# Designing a minibinder for a fimbrial adhesion domain

The target was a fimbrial-type adhesion domain-containing protein from Enterobacteriaceae.

Target sequence: MPDVRRSDLVRQGAGRYTGVTKEFNINLACGNMPRVTVKFNGDKMPGIASEDVLVNKLSGNDNIGIQLFYKNNAMKIGENIELLSAAADSENLKFNAYYYYKGGAVQSGPIKSQTEFTFTYE

Starting binder: MEKRVLTFDEELELDDSFSAIILSGSSSSVEVSYDEDDGTFHIKGPSRSSITFRLIFDLELKKSQ

Backbone model:
């Protein structure tokens, strides 16, 4: 993830920070029209009703986390989500990671989040 | 341009702020590689699989100046 200034994060306000993102992609090359599902598992940030924010694993800023997107849809943590009912012989699936700011005080320093991402084509 | 073939249980630092580990998957008939030019994991059949990656995101939150 690109580095972010504390002031820029706070200035945009609570919610997804749109000033930076990390894109990652899956290219699937598999014939016979597989069904594609994904799941992002991990530790959820408390108090987020949508259940789509991963916690910061490091101490200091527990009000900052990572929100994962497929296209314009935030990915609910722990849910198996069908992306394709029948994939083409080659599919490109684009995902974006964004920092999420819950509001409140923020300190400079390191932030680390992780997910167990399961990609299934069957 | 660098494309890396990923193997089971191998941790790779993909860039300074993004790392991946393949934690589980089907057997040796599935090839997974990473292309850092466009940030793409390439998964090639024909074997069907369920592949679990641990993705790690790092950030340094800078002082206001």
């Amino acid at each position: 993830m690109p580095d972010v200034r504390r002031s820029d994060l706070v200035r945009q306000g609570a919610g997804r920070y749109t000033g930076v993102t990390k894109e990652f992609n899956i290219n699937l090359a598999c014939g016979n029209m597989p069904r594609v599902t994904v799941k992002f598992n991990g530790d959820k940030m408390p108090g987020i009703a949508s259940e789509d924010v991963l916690v910061n694993k490091l101490s200091g800023n527990d009000n900052i986390g990572i929100q994962l997107f497929y296209k314009n849809n935030a990915m609910k943590i722990g849910e198996n989500i069908e992306l394709l009912s029948a994939a083409a012989d080659s599919e490109n699936l684009k995902f974006n990671a964004y920092y999420y700011y819950k509001g409140g005080a923020v300190q400079s320093g390191p932030i680390k989040s992780q997910t167990e991402f399961t990609f299934t084509y069957e | 341009m660098e494309k890396r073939v990923l193997t089971f249980d191998e941790e790779l630092e993909l860039d300074d702020s993004f790392s991946a580990i393949i934690l589980s998957g089907s057997s040796s008939s599935v090839e997974v590689s990473y292309d850092e030019d466009d940030g793409t994991f390439h998964i090639k059949g024909p074997s069907r699989s369920s592949i679990t990656f641990r993705l790690i995101f790092d950030l340094e939150l800078k002082k206001s100046q």

Every structure and binding outcome described here came from computational prediction, not from measurement.

## The binder's strands and C-terminal tail

Our first candidate combined two strand substitutions, F18L and I56L, and left predicted affinity about the same. Leu18 still touched target Lys22 but lost the phenylalanine's contact with target Phe24, while position 56 traded target Lys112 for Gln114. The starting design remained the running best.

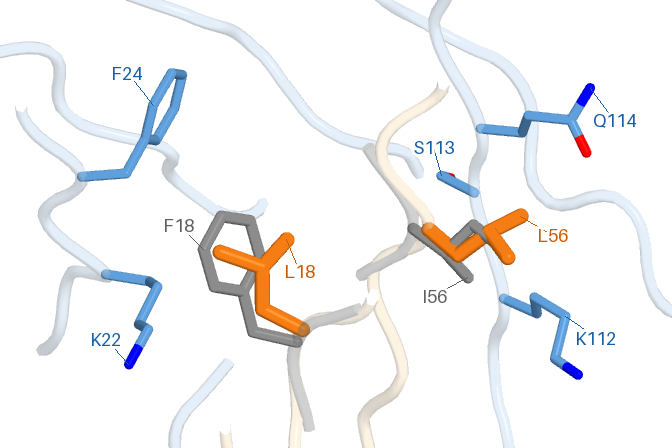
F18L and I56L, with old side chains in gray, new ones in orange, and target residues including Lys22, Phe24, Lys112 and Gln114 in blue. The close-ups each come from a single predicted structure, whose polar contacts are dashed; the text goes by what most predictions agree on, which may be fewer bonds.

Out on the tail, S64D had a neutral predicted effect. Serine had hydrogen-bonded to the backbone of target Ser7. Aspartate kept that bond, engaged the Ser7 side chain and formed a salt bridge with target Arg6. Competition from water may have limited their value, and the substitution was not kept.

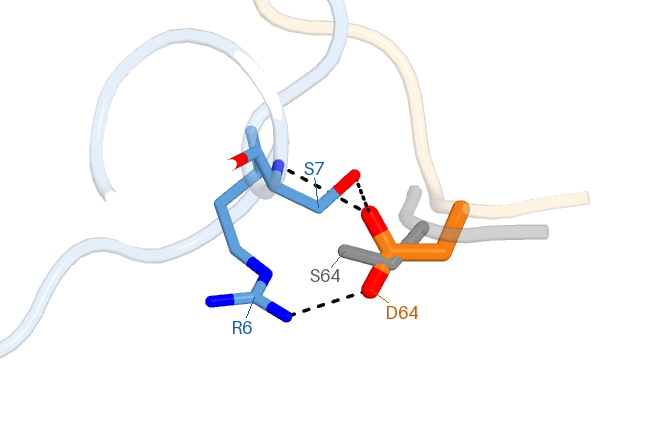
S64D beside target Arg6 and Ser7.

Nearby, K62H tied with the running best in silico and was set aside. Histidine replaced a salt bridge to target Asp3 with a hydrogen bond. The backbone bonds to target Val4 and Arg6 survived, and perhaps mattered more than the charge.

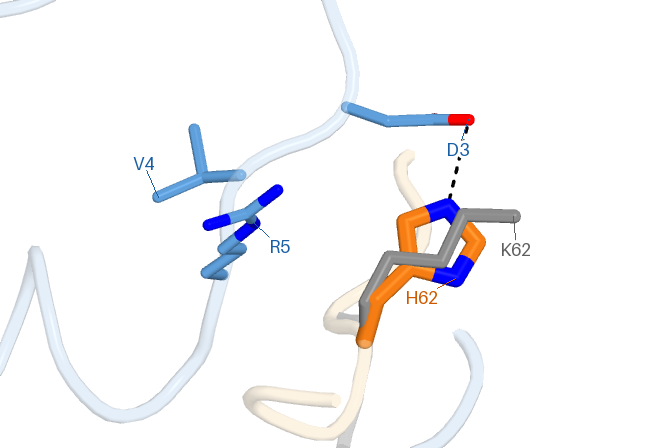
K62H with target Asp3, Val4 and Arg5.

L55W, in the binder's last strand, made no appreciable difference to predicted binding. Like leucine, tryptophan lay against target Phe24, Thr115 and Phe117, and it also reached target Phe40. Small losses elsewhere may have offset that gain, and Leu55 stayed.

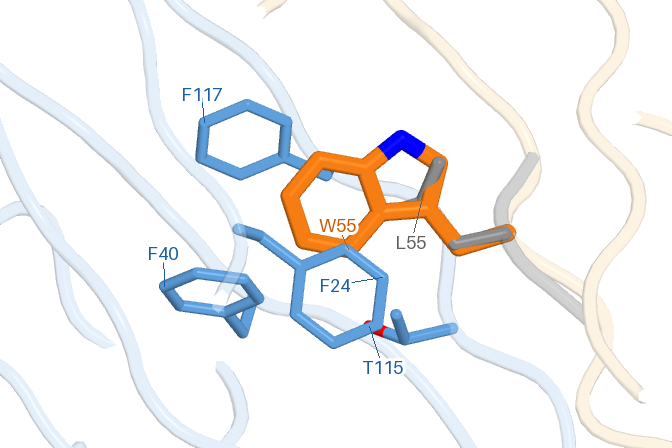
L55W among target Phe24, Phe40, Thr115 and Phe117.

At the base of the tail, L59P was predicted to improve binding and became the running best. Proline preserved leucine's contacts with target Met1, Tyr99 and Ile111, including the backbone bond to Ile111. Those unchanged partners did not explain the gain, but proline's ring restricts the backbone and may have steadied the loop in its bound shape.

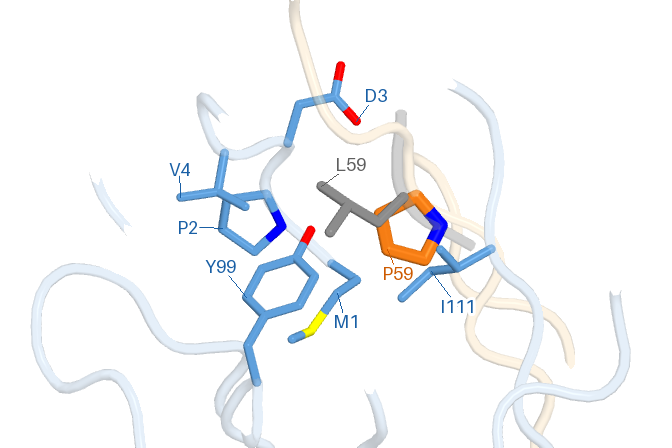
L59P near target Met1, Tyr99 and Ile111.

## Hydrophobic patches and their polar edges

The next candidate paired I43S with P59I, and predicted affinity decreased sharply. Binder Ile43, on a strand, had nestled against target Ile26, Leu28, Phe119 and Tyr121. Serine kept the backbone pairing but exchanged that hydrophobic contact for a hydrogen bond to Tyr121. Ile59 retained proline's partners and added target Ile66. Lost burial at 43 was a plausible cause, though lost rigidity at 59 could have contributed. Neither substitution was kept.

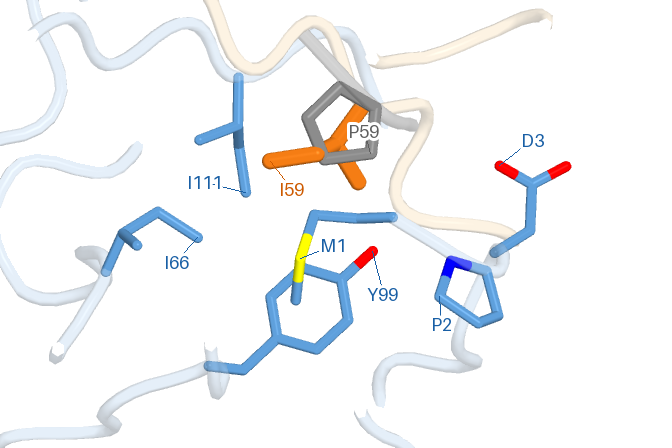
P59I with target Met1, Ile66, Tyr99 and Ile111.

F53L together with L61I outperformed the running best in silico, and both were carried forward. On the last strand, Leu53 held the backbone bond to target Phe117 but gave up the ring's contact with it. In the tail, Leu61 had touched target Leu9 and Ile111, whereas isoleucine settled among target Arg6, Ile64, Val106, Ser108 and Ile111. Its branched shape may have suited that pocket, although neither substitution was tested alone.

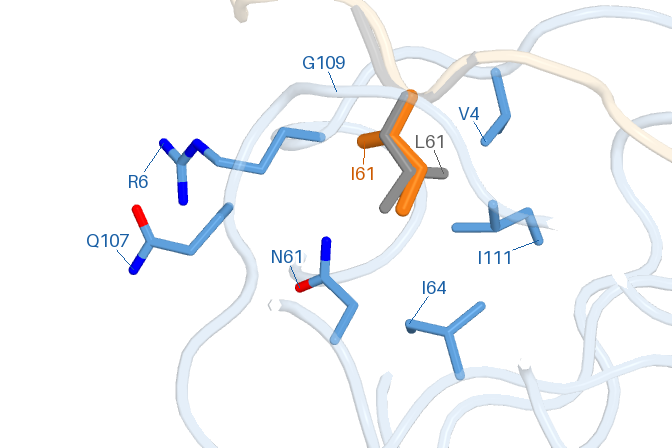
L61I near target Arg6, Ile64, Gly109 and Ile111.

For L55F with E60K, the predicted effect was negative, and the pair was dropped. Phe55 met the same target residues as leucine: Phe24, Thr115 and Phe117. Lys60 removed a negative charge from beside target Asp3. These local contacts gave no clear reason for the decline, though hydrogen bonds to target Lys22, Asn25 and Tyr121 disappeared elsewhere.

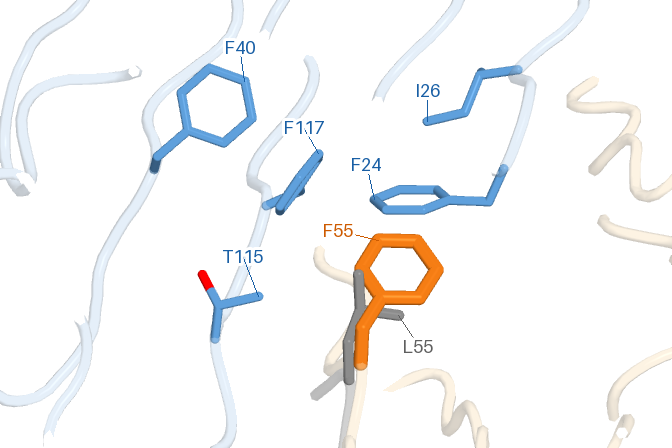
L55F among target Phe24, Ile26, Thr115 and Phe117.

One position along the strand, I56Q left predicted binding essentially unchanged. Glutamine maintained the contact with target Lys112 and added a hydrogen bond to target Gln114, while binder Arg54 lost its salt bridge to target Glu116. It looked like an even trade, and Ile56 stayed.

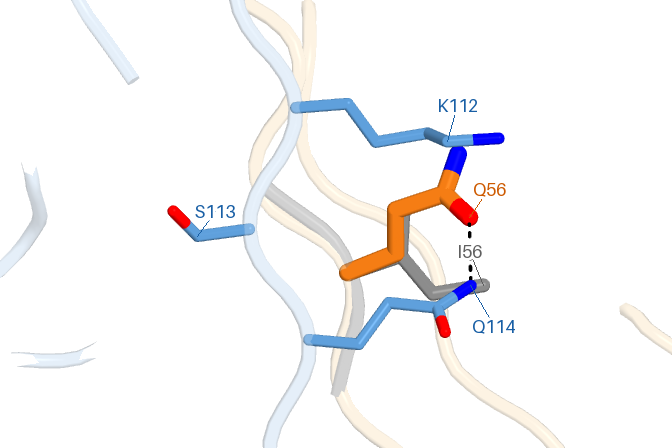
I56Q alongside target Lys112, Ser113 and Gln114.

Where that strand gave way to the tail, D58I was predicted to impair binding. Aspartate had rested against target Lys112, but isoleucine left it and only grazed target Ile111. A negative side chain probably suited the positive lysine better than a hydrocarbon did. Asp58 was retained.

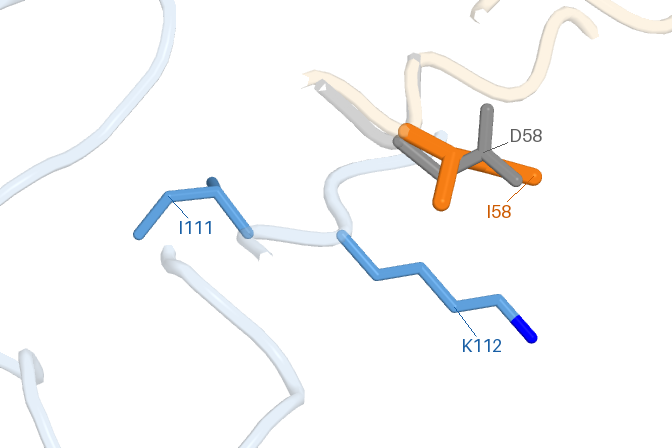
D58I beside target Ile111 and Lys112.

Then came E60K alone, which performed on a par with the running best in silico and was not adopted. It relieved the like-charge pairing with target Asp3, but binder Lys62 lost its salt bridge to that same residue. This suggested that the earlier pair had suffered from L55F, alone or in combination.

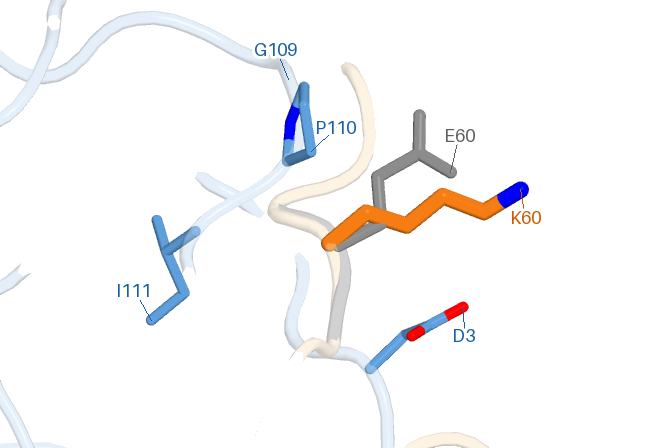
E60K with target Asp3, Gly109, Pro110 and Ile111.

## The paired strands and the tail pocket

With G39V and T40V, predicted affinity increased, giving a new running best. Both sat on the binder strand paired with the target around Asn25. Val39 preserved glycine's backbone bonds and added a side chain against target Phe24. Val40 still touched target Asn25 but lost threonine's hydrogen bond to it and the contact with target Asn27. Valine favors strands, so both strand stability and added hydrophobic contact might have helped. The two contributions could not be separated.

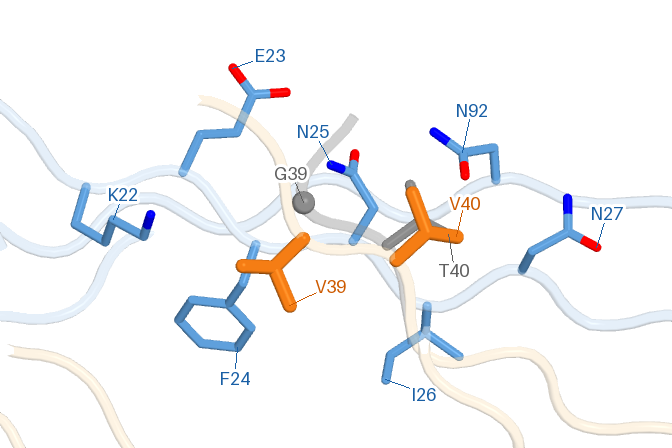
G39V and T40V opposite target Phe24, Asn25, Ile26 and Asn27.

The candidate carrying I51Q and L55Y, both in the last strand, underperformed badly in silico and was discarded. Gln51 kept the backbone bond to target Phe119, and Tyr55 kept leucine's partners. Elsewhere, binder Val39 lost touch with target Phe24, as did binder Ile43 with target Phe119. Polar groups may have been costly beside this hydrophobic surface, but the contacts did not single out either substitution.

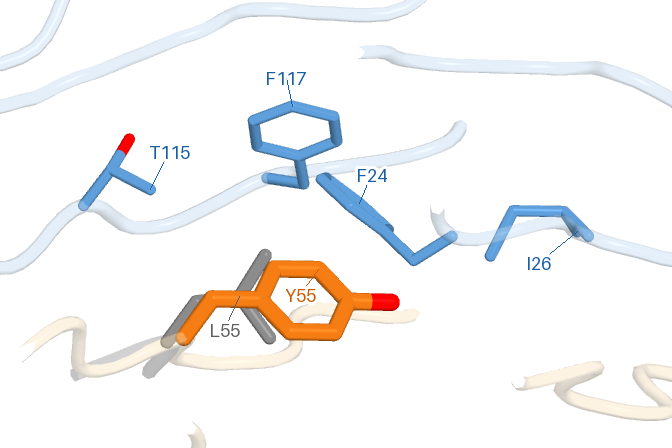
L55Y among target Phe24, Ile26, Thr115 and Phe117.

Back in the tail, I61R had a strongly negative predicted effect. Isoleucine had occupied the pocket lined by target Ile64, Val106 and Ile111, while arginine found no lasting partner. Even the backbone bond to target Gly109 went, along with the one between binder Pro59 and target Ile111. The largely nonpolar pocket probably could not accommodate a long, charged side chain, and Ile61 stayed.

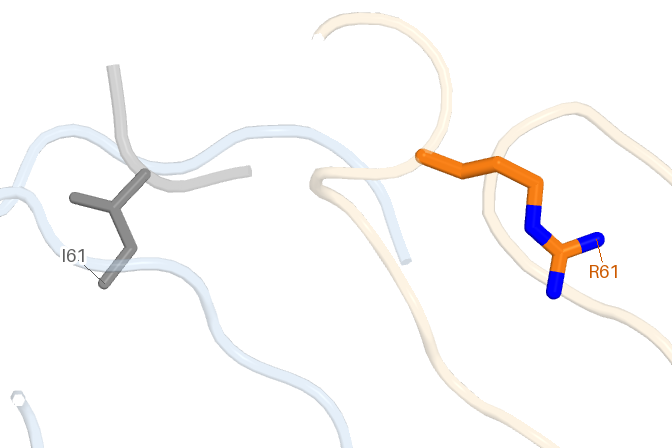
I61R, with the old binder laid onto the new pose and no target residue close enough to draw.

I51V neither raised nor lowered predicted affinity appreciably and was not kept. Both residues held target Phe119 only through the backbone, so a slightly smaller side chain that still favored a strand apparently served equally well.

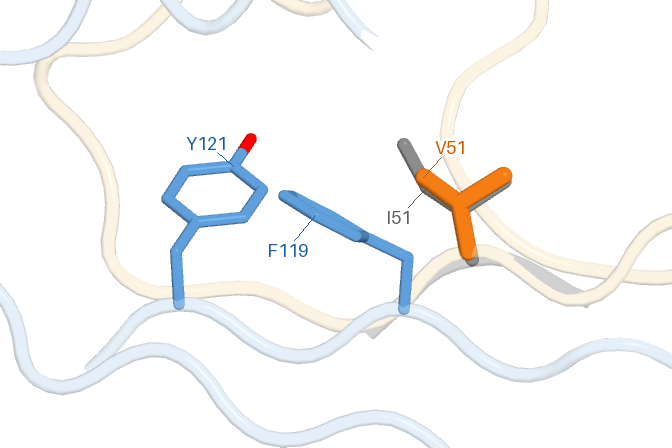
I51V near target Phe119 and Tyr121.

Combining D15W with I61F was predicted to impair binding, and neither went forward. Binder Asp15, on an early strand, had made a salt bridge to target Lys22 and a hydrogen bond to the backbone of target Met1. Tryptophan merely brushed Lys22. Phe61 kept isoleucine's partners and added target Val4, Leu9 and Tyr99. The lost polar interactions may have outweighed those additions, or the ring may have crowded the pocket.

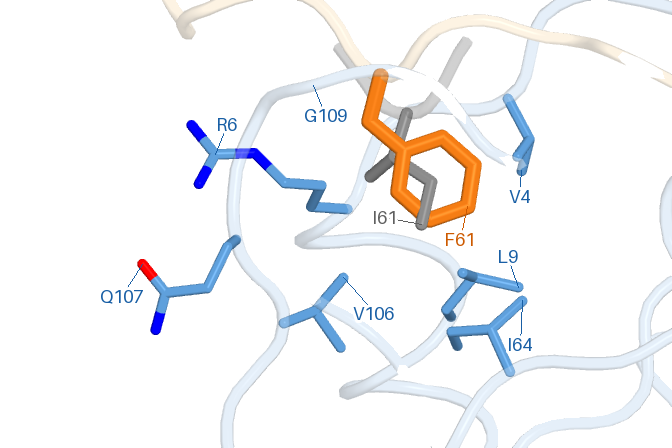
I61F with target Val4, Arg6, Leu9, Ile64 and Val106.

## The whole interface

The best design overall carried G39V, T40V, F53L, L59P and L61I. It far outperformed the starting design in silico, and its interface was predicted with confidence.

Final binder: MEKRVLTFDEELELDDSFSAIILSGSSSSVEVSYDEDDVVFHIKGPSRSSITLRLIFDPEIKKSQ

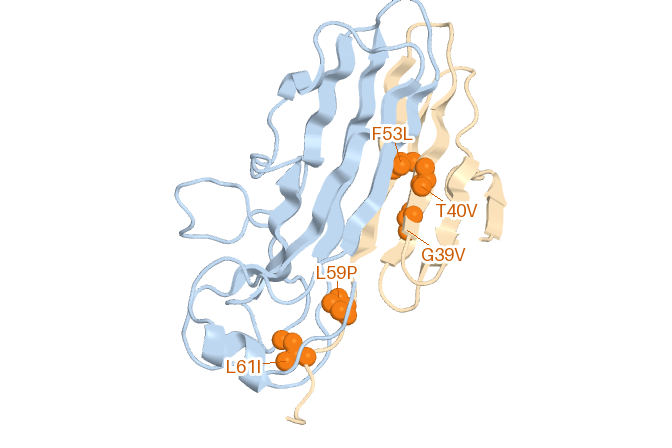
The final complex, with the target in pale blue, the binder in pale orange and side chains that differ from the start as orange spheres.

So what did this target want? The predictions favored backbone pairing along binder positions 39–43 and 49–55, continued by a tail bonded to target Val4, Arg6, Gly109 and Ile111. On that framework, they favored hydrophobic side chains: binder Phe41 and Ile43 around target Ile26, Leu55 against target Phe24 and Phe117, and Phe57 against target Ile66 and Leu68. Valines at 39 and 40 did well as a pair. The tail fared best with proline at 59 and with isoleucine at 61, which arrived alongside Leu53. At the edges, the favored designs kept binder Asp15 and Asp58 beside target Lys22 and Lys112, respectively.

The predictions argued against arginine at 61 and isoleucine at 58. Less certainly, because the substitutions came in pairs, they disfavored polar residues at 43 and 51, tryptophan at 15, and phenylalanine or tyrosine at 55, although tryptophan was tolerated there. Extra polar contacts at 56 and 64 brought no predicted benefit.